Shaping a nanobody against a CheW-like protein

How does a binder cover a greasy patch of protein while satisfying the polar groups around it? That was the problem posed by our target, a CheW-like domain-containing protein from Gammaproteobacteria. Its site combined hydrophobic strands with acidic side chains and exposed backbone, which pay a price for giving up water unless they find new partners.

The target sequence was: MSDNSQALSCVMIPMNGRQLLLPNVSIAEVVDYASTDAGTNTPEWLVGYLNWRGLNLPVISYDAANGATLTIPGDNRGRIVVLNTIGDEHQKVPFMAMVTQGIPSQARLSEEQIRKLDGDTGPADLMQVEVEGDTAWIPNLEYLESLAAEVAH

The starting nanobody was: DVQLVESGGGLVQPGGSLRLSCAASGFVLMILVEGWFRQAPGKEREFIGAIQIVSGKTYYAVSEKGRFTISRDNSKNTLYLQMNSLRPEDTAVYYCAAALSGSGDFTESMFHYWGQGTLVTVSS

Backbone model:
């Protein structure tokens, strides 16, 4: 196969004081951040809802879902990333969204450029990794999807 | 990149059992879902079932209910398909597949990596 088959297209997503690493194929779209209303009596990790392509998607704070303080990005700093969902509850929540604290960036990474670290992880983390000398976290997408499903409909 | 290699196929008599394995190697850290498909001669490739890597939650096609069991040894990055009460119509090439993200319906398009397949023949 070509050299491209040895590397994975990834995205690095800024969060509060850290960055996430995901495969690019997890991202359906990146849109501008817009203030939204979660309503009343909602979980602290629910930022609100995004009307996206005719769907009303829950917008999750990874930071709050992971036990940190909810951080709403400033006017021009954050984005909303729309993610594909993976579980059998997919029909009720075909997509979900996360607020970011900065502009996601792309990278093509081989396995040798990523090293698993033995750092502490929260409920929204799968693992901590080192990527070319920087620290990143691979998020627990199954957990985040389960949160989105709780607030769908 | 991710490589998937199936093994355990072969000839088995009707009513018999067979266990297929699928070893994953390479860039396995971000695999979220693994699944089994099969393709009988002259037919479309069909979904058998899948497993979410982190939770271990399994999903099965309605037609395979009760005869097939999917499991995974996460320490070995190895997916298994236990097939019981085999019938001649189970004759097919069996493929394992891996997905880096969902698409909601366990179709072929959800899965980004595929093995080359292992042949199962059910015949007396």
């Amino acid at each position: 196969m070509s050299d491209n088959s040895q590397a994975l297209s990834c995205v690095m997503i800024p969060m509060n004081g850290r960055q996430l690493l995901l495969p690019n194929v997890s991202i359906a779209e990146v849109v501008d951040y817009a203030s939204t209303d979660a309503g009343t009596n909602t979980p602290e990790w629910l930022v609100g809802y995004l009307n996206w392509r005719g769907l009303n998607l829950p917008v999750i704070s990874y930071d709050a879902a992971n036990g940190a303080t909810l951080t709403i990005p400033g006017d021009n700093r954050g984005r909303i990333v729309v993610l594909n969902t993976i579980g059998d509850e997919h029909q009720k929540v075909p997509f979900m969204a996360m607020v970011t604290q900065g502009i996601p960036s792309q990278a093509r990474l081989s396995e040798e450029q990523i090293r698993k670290l033995d750092g502490d992880t929260g409920p929204a983390d799968l693992m901590q990794v080192e990527v070319e000398g920087d620290t990143a976290w691979i998020p627990n997408l199954e957990y985040l999807e389960s949160l989105a499903a709780e607030v769908a409909h | 990149d991710v490589q998937l290699v199936e093994s355990g196929g072969g000839l088995v008599q009707p009513g018999g059992s067979l266990r297929l394995s699928c070893a994953a190697s390479g860039f396995v850290l971000m695999i979220l879902v693994e699944g089994w498909f099969r393709q009988a001669p002259g037919k479309e490739r069909e979904f058998i079932g899948a497993i979410q890597i982190v939770s271990g939650k399994t999903y099965y096609a309605v037609s395979e209910k009760g005869r097939f069991t999917i499991s995974r040894d996460n320490s070995k990055n190895t997916l298994y398909l236990q097939m019981n009460s085999l019938r001649p119509e189970d004759t097919a090439v069996y493929y394992c597949a891996a997905a880096l993200s969902g698409s909601g319906d366990f179709t072929e398009s959800m899965f980004h990596y595929w093995g080359q397949g292992t042949l199962v023949t059910v015949s007396s």

Every structure and outcome here was computed, and none was measured. Residues are numbered sequentially along each chain, without an antibody numbering scheme.

At the start, the binder's first loop, CDR1, laid Phe27, Leu29 and Met30 across a surface including target Leu8, Pro23 and Met127. CDR2 hydrogen-bonded to target Glu142, and CDR3 settled around target Val25. In each round, a script edited the best design so far, which I will call the baseline.

Round one tried Val54Lys and Ser103Thr. Of the two designs, the better predicted binder was the baseline, by far. Lys54 still touched target Leu126 but lost valine's packing and backbone hydrogen bond with Glu142, despite bringing an opposite charge. Thr103 kept its backbone bond to target His90 and added packing, so position 54 seemed the likelier cause.

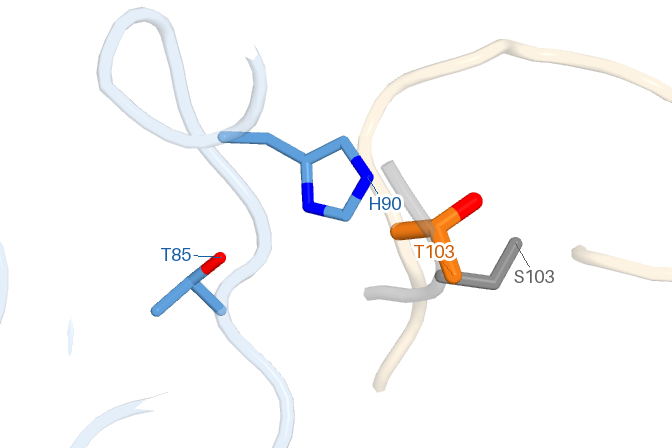
Ser103Thr beside target Thr85 and His90, with the old side chain gray, the new one orange and target residues blue. Dashes in these pictures mark polar contacts in a single prediction; the text goes by what most predictions agree on, which may be fewer bonds.

Round two brought Leu32Val and Tyr59Met. Were these adopted, the target was expected to be held about equally tightly. The shorter Val32 still reached target Ile86, and methionine lay against target Asp88 as tyrosine had. Neither contact appeared to demand its original side chain, and the baseline stayed.

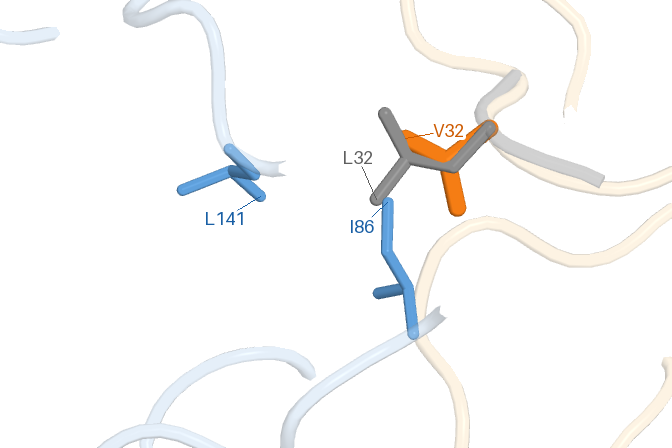
Leu32Val with target Ile86 and Leu141.

When round three introduced Met30Leu and Gln52Arg, predicted binding declined. Leu30 kept target Pro23 and Ile138 but let go of Leu21 and Leu22. Arg52 gained a salt bridge to target Asp88 and a hydrogen bond to the Ile86 backbone. Perhaps branched leucine fitted less well than flexible methionine, or the new polar contacts did not repay the cost of shedding water.

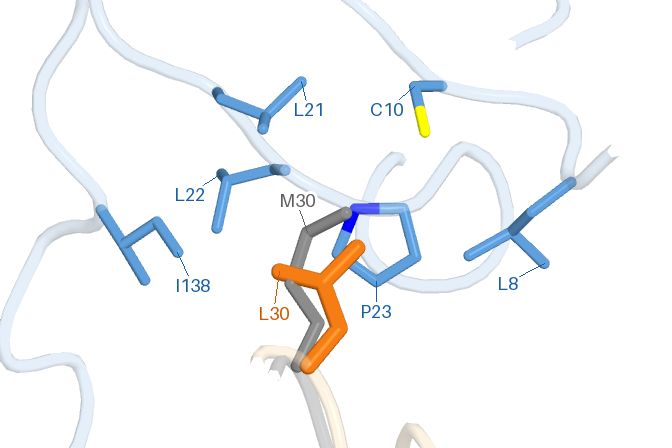
Met30Leu among target Leu21, Leu22, Pro23 and Ile138.

Round four paired Leu29Phe with Asp105Leu, and the model said they strengthened the interface. Leu29 had rested on target Met127 alone, whereas the larger ring also reached Ile114 and Ile138, although binder Met30 gave up target Leu22 and Ile138. Binder position 105 stayed peripheral, grazing target His90 before and Ile86 afterward. Fuller hydrophobic coverage by phenylalanine was a plausible reason, but removing an aspartate near an acidic loop might also have helped. Both edits entered the baseline.

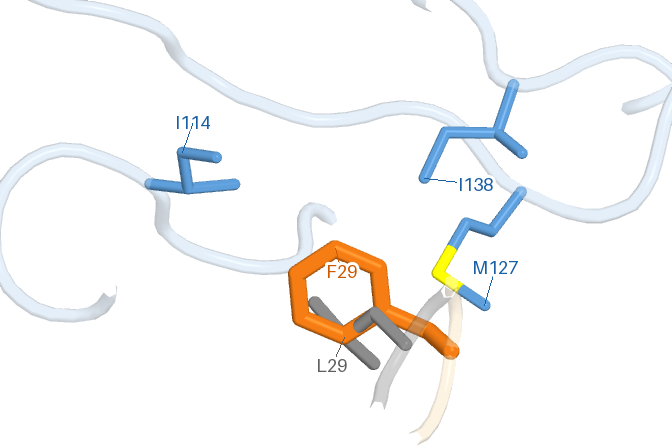
Leu29Phe with target Ile114, Met127 and Ile138.

Round five tested Gly26Lys and Leu100Tyr. Predicted engagement was greatly reduced relative to the baseline. Gly26 had only brushed target Glu111, while Leu100 had nestled among target Leu8, Pro23 and Val25. Tyrosine may have been too bulky there, but the variant could not be placed reliably, so its contacts were unknown.

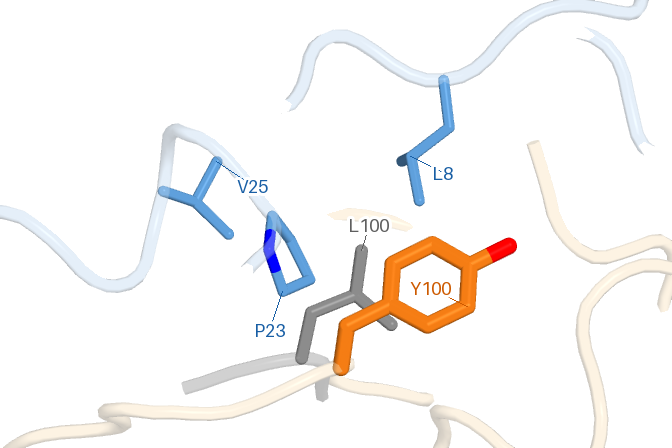
Leu100Tyr with target Leu8, Pro23 and Val25.

In round six, the computed outcome of Gln52Arg and Ser101Leu was a large loss. Gln52 had hydrogen-bonded to target Glu142, and Ser101 to the backbone of target Val25. No trustworthy arrangement emerged for the variant. Leucine has no hydroxyl to make serine's bond, though Arg52 had now appeared in two setbacks and could have shared the blame.

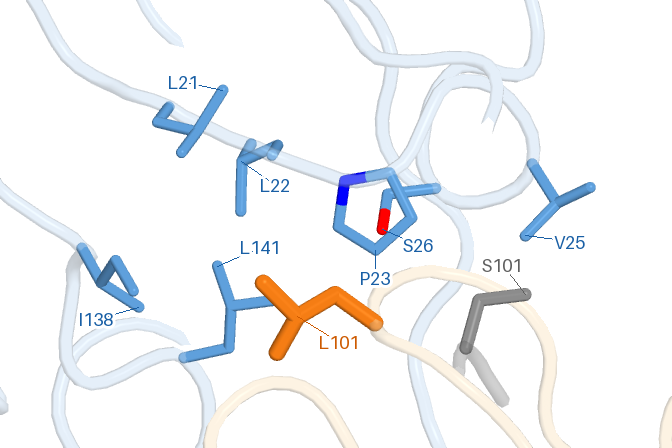
Ser101Leu, overlaid on the earlier design's pose, near target Pro23, Val25 and Ser26.

Round seven made Gly26Ala and Gly104Pro. Between baseline and variant, the prediction strongly favored the baseline. Gly104 had bonded backbone to backbone with target Ile86. Proline restricts the backbone and lacks an amide hydrogen, so it may have disrupted that pairing, although the variant's position was too uncertain to tell.

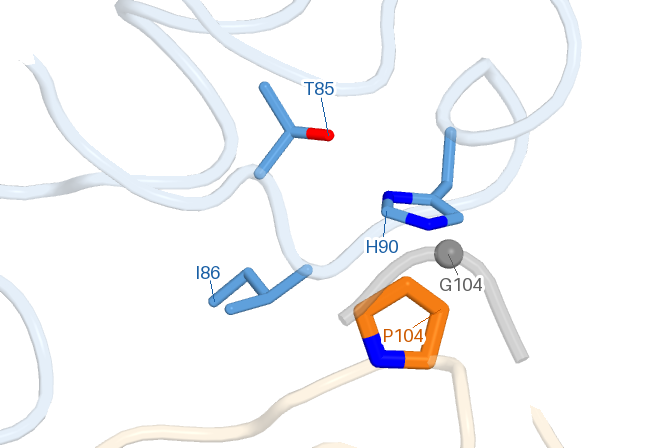
Gly104Pro beside target Thr85, Ile86 and His90.

Round eight combined Met30Ile and Gly102Leu. With these adopted, the target would be held far more weakly, according to the model. Met30 had contacted target Leu8, Leu21 and Pro23, and Gly102 had skimmed target Asn84 through Ile86. With no dependable pose to inspect, branching at 30 and crowding at 102 remained possibilities only.

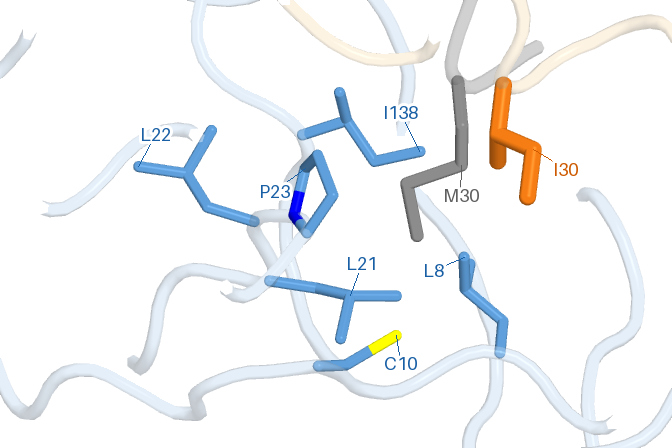
Met30Ile among target Leu8, Leu21 and Pro23.

When Phe27Asn and Gly104Leu were introduced in round nine, predicted binding fell steeply. The Phe27 ring had spanned target Leu8, Leu109, Ser110, Glu111 and Ile114, and a small amide would probably cover these poorly. The glycine paired with target Ile86 was also gone again. The model settled on no convincing complex.

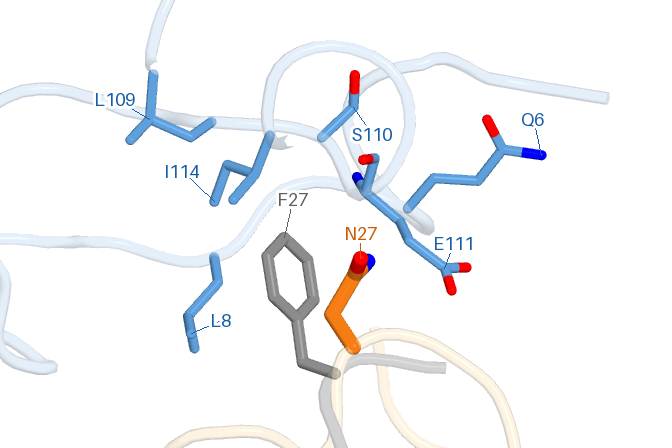
Phe27Asn, overlaid on the earlier design's pose, near target Leu8, Leu109, Glu111 and Ile114.

Round ten tried Phe27Arg and Ser101Phe, which the model said greatly weakened the interface. One edit put a charge where the ring had met target Leu8, and the other swapped the hydroxyl bonded to target Val25 for a bulky ring. Either could have done harm, and the new contacts could not be established.

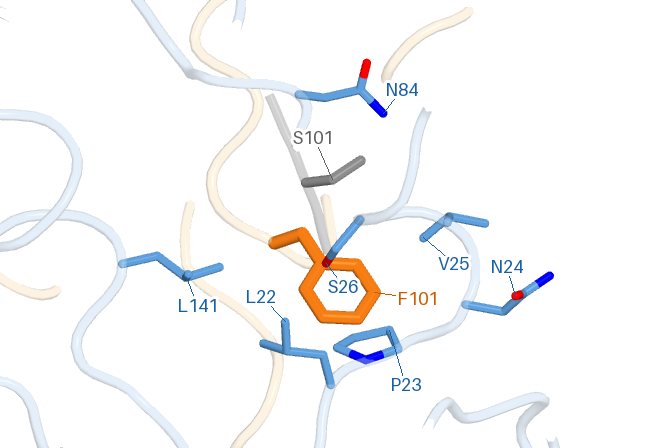
Ser101Phe, overlaid on the earlier design's pose, near target Pro23, Val25 and Ser26.

Round eleven brought Phe29Leu and Met30Trp. Modelled engagement dropped far below the baseline. Leu29 lost target Ile114, while Trp30 kept methionine's partners and added target Leu22, Ile114 and Ile138. Over in CDR3, however, both Leu100's packing and Ser101's hydrogen bond with target Val25 disappeared, as did binder Ser103's backbone bond to target Thr85. New hydrogen bonds to target Ser26 and Asp88 evidently did not compensate. The large indole may have won its contacts by shifting the rest of the binder.

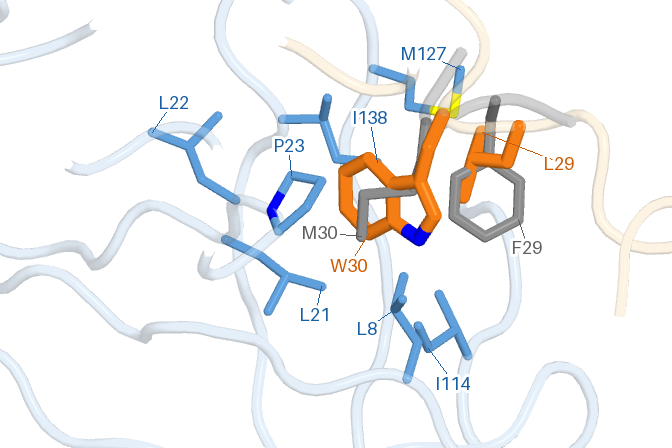
Met30Trp and Phe29Leu with target Leu21, Pro23, Ile114, Met127 and Ile138.

In round twelve, the predicted result of Gly26Arg and Val54Tyr was a heavy loss. Arg26 found the backbone of target Gln6. Tyr54 lay against target Leu126 and Met127 but surrendered valine's contacts with Glu142, and binder Ser55 lost its backbone bond to that glutamate too. As in round one, a larger residue at 54 seemed to loosen CDR2.

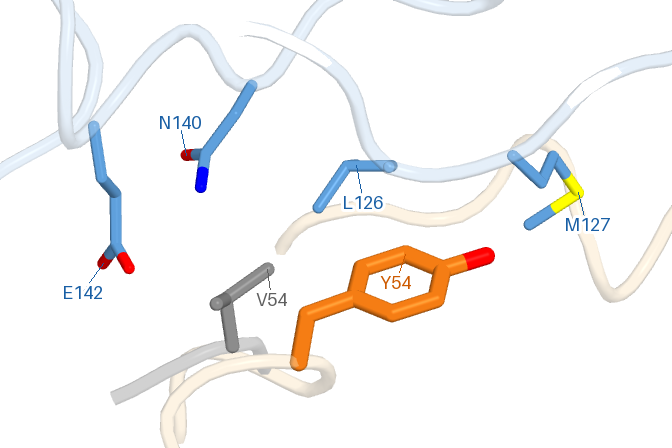
Val54Tyr with target Leu126, Met127, Asn140 and Glu142.

Round thirteen tested Phe27Leu and Phe106Tyr. Of the two designs, the better predicted binder was the variant. Leu27 retained only target Leu8 and Glu111, Tyr106 merely grazed target Ile86 where phenylalanine had packed, and binder Gln52 lost its hydrogen bond to target Glu142. These thinner contacts did not explain the gain. Both edits joined the baseline.

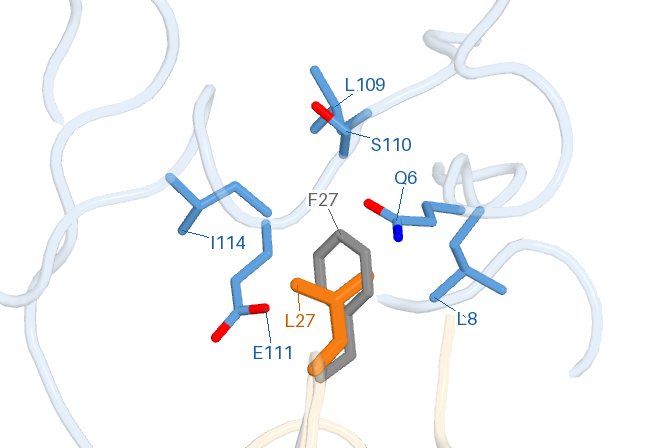
Phe27Leu near target Leu8, Leu109, Glu111 and Ile114.

Round fourteen paired Gly26Arg with Val33Met. Had they been adopted, the expected hold on the target would have been much weaker. Gly26 had sat at the edge of target Glu111, and Val33 against target Ile86. Either longer side chain might have lacked room, but no reliable binding geometry was found.

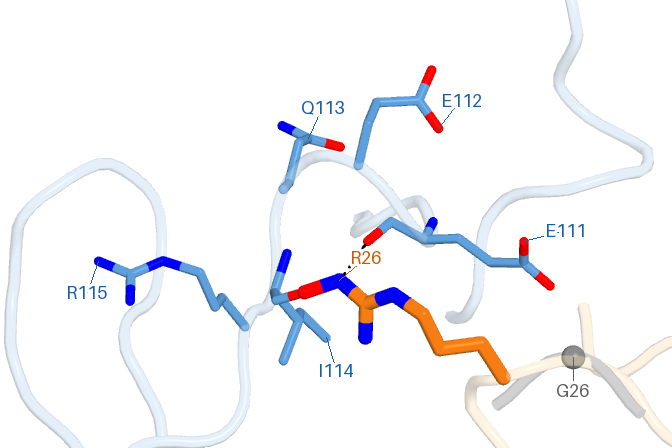
Gly26Arg near target Glu111, Glu112, Ile114 and Arg115.

When round fifteen introduced Leu100Val and Gly102Ala, predicted binding declined sharply. Valine may have fallen short of leucine's partners, target Leu8, Pro23 and Val25, or even a methyl at 102 may have crowded the loop near target Thr85. The variant's placement was too doubtful to decide.

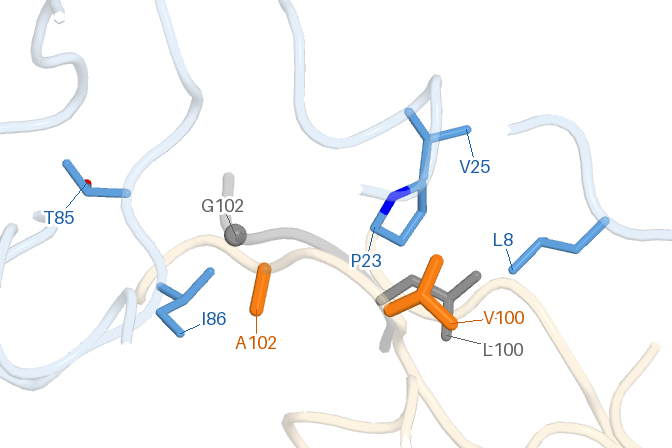
Leu100Val and Gly102Ala with target Leu8, Pro23, Val25, Thr85 and Ile86.

The best design was therefore that of round thirteen, carrying Phe27Leu, Leu29Phe, Asp105Leu and Phe106Tyr. It was predicted to bind far better than the start, with a confidently modelled interface.

Its sequence was: DVQLVESGGGLVQPGGSLRLSCAASGLVFMILVEGWFRQAPGKEREFIGAIQIVSGKTYYAVSEKGRFTISRDNSKNTLYLQMNSLRPEDTAVYYCAAALSGSGLYTESMFHYWGQGTLVTVSS

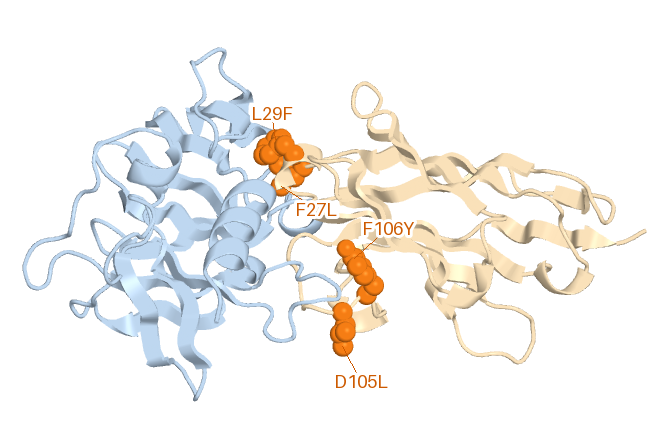
The whole final complex, with the target pale blue, the binder pale orange and side chains that differ from the start as orange spheres.

So what did this target want? The predictions favored hydrophobic side chains of well-matched size over its strands: binder Leu27 on target Leu8, Phe29 across target Ile114, Met127 and Ile138, and Met30 and Leu100 around target Pro23. Where the target offered polar groups, they favored compact residues: Val54 and Ser55 at target Glu142, Ser101 at the target Val25 backbone, and Ser103 and Gly104 along the backbone of target Thr85 and Ile86. Binder positions 32 and 59 tolerated the substitutions tried.

The predictions disfavored variants with polar residues at binder position 27, replacements for Met30 or Leu100, arginine at 52, extra bulk at 33, 54 or 101, or any tested substitute for the glycines at 26, 102 and 104. Because edits came in pairs, each of these preferences remained an inference. Extra contacts alone were a poor guide, and the favored designs covered the hydrophobic patch while keeping the surrounding backbone hydrogen bonds.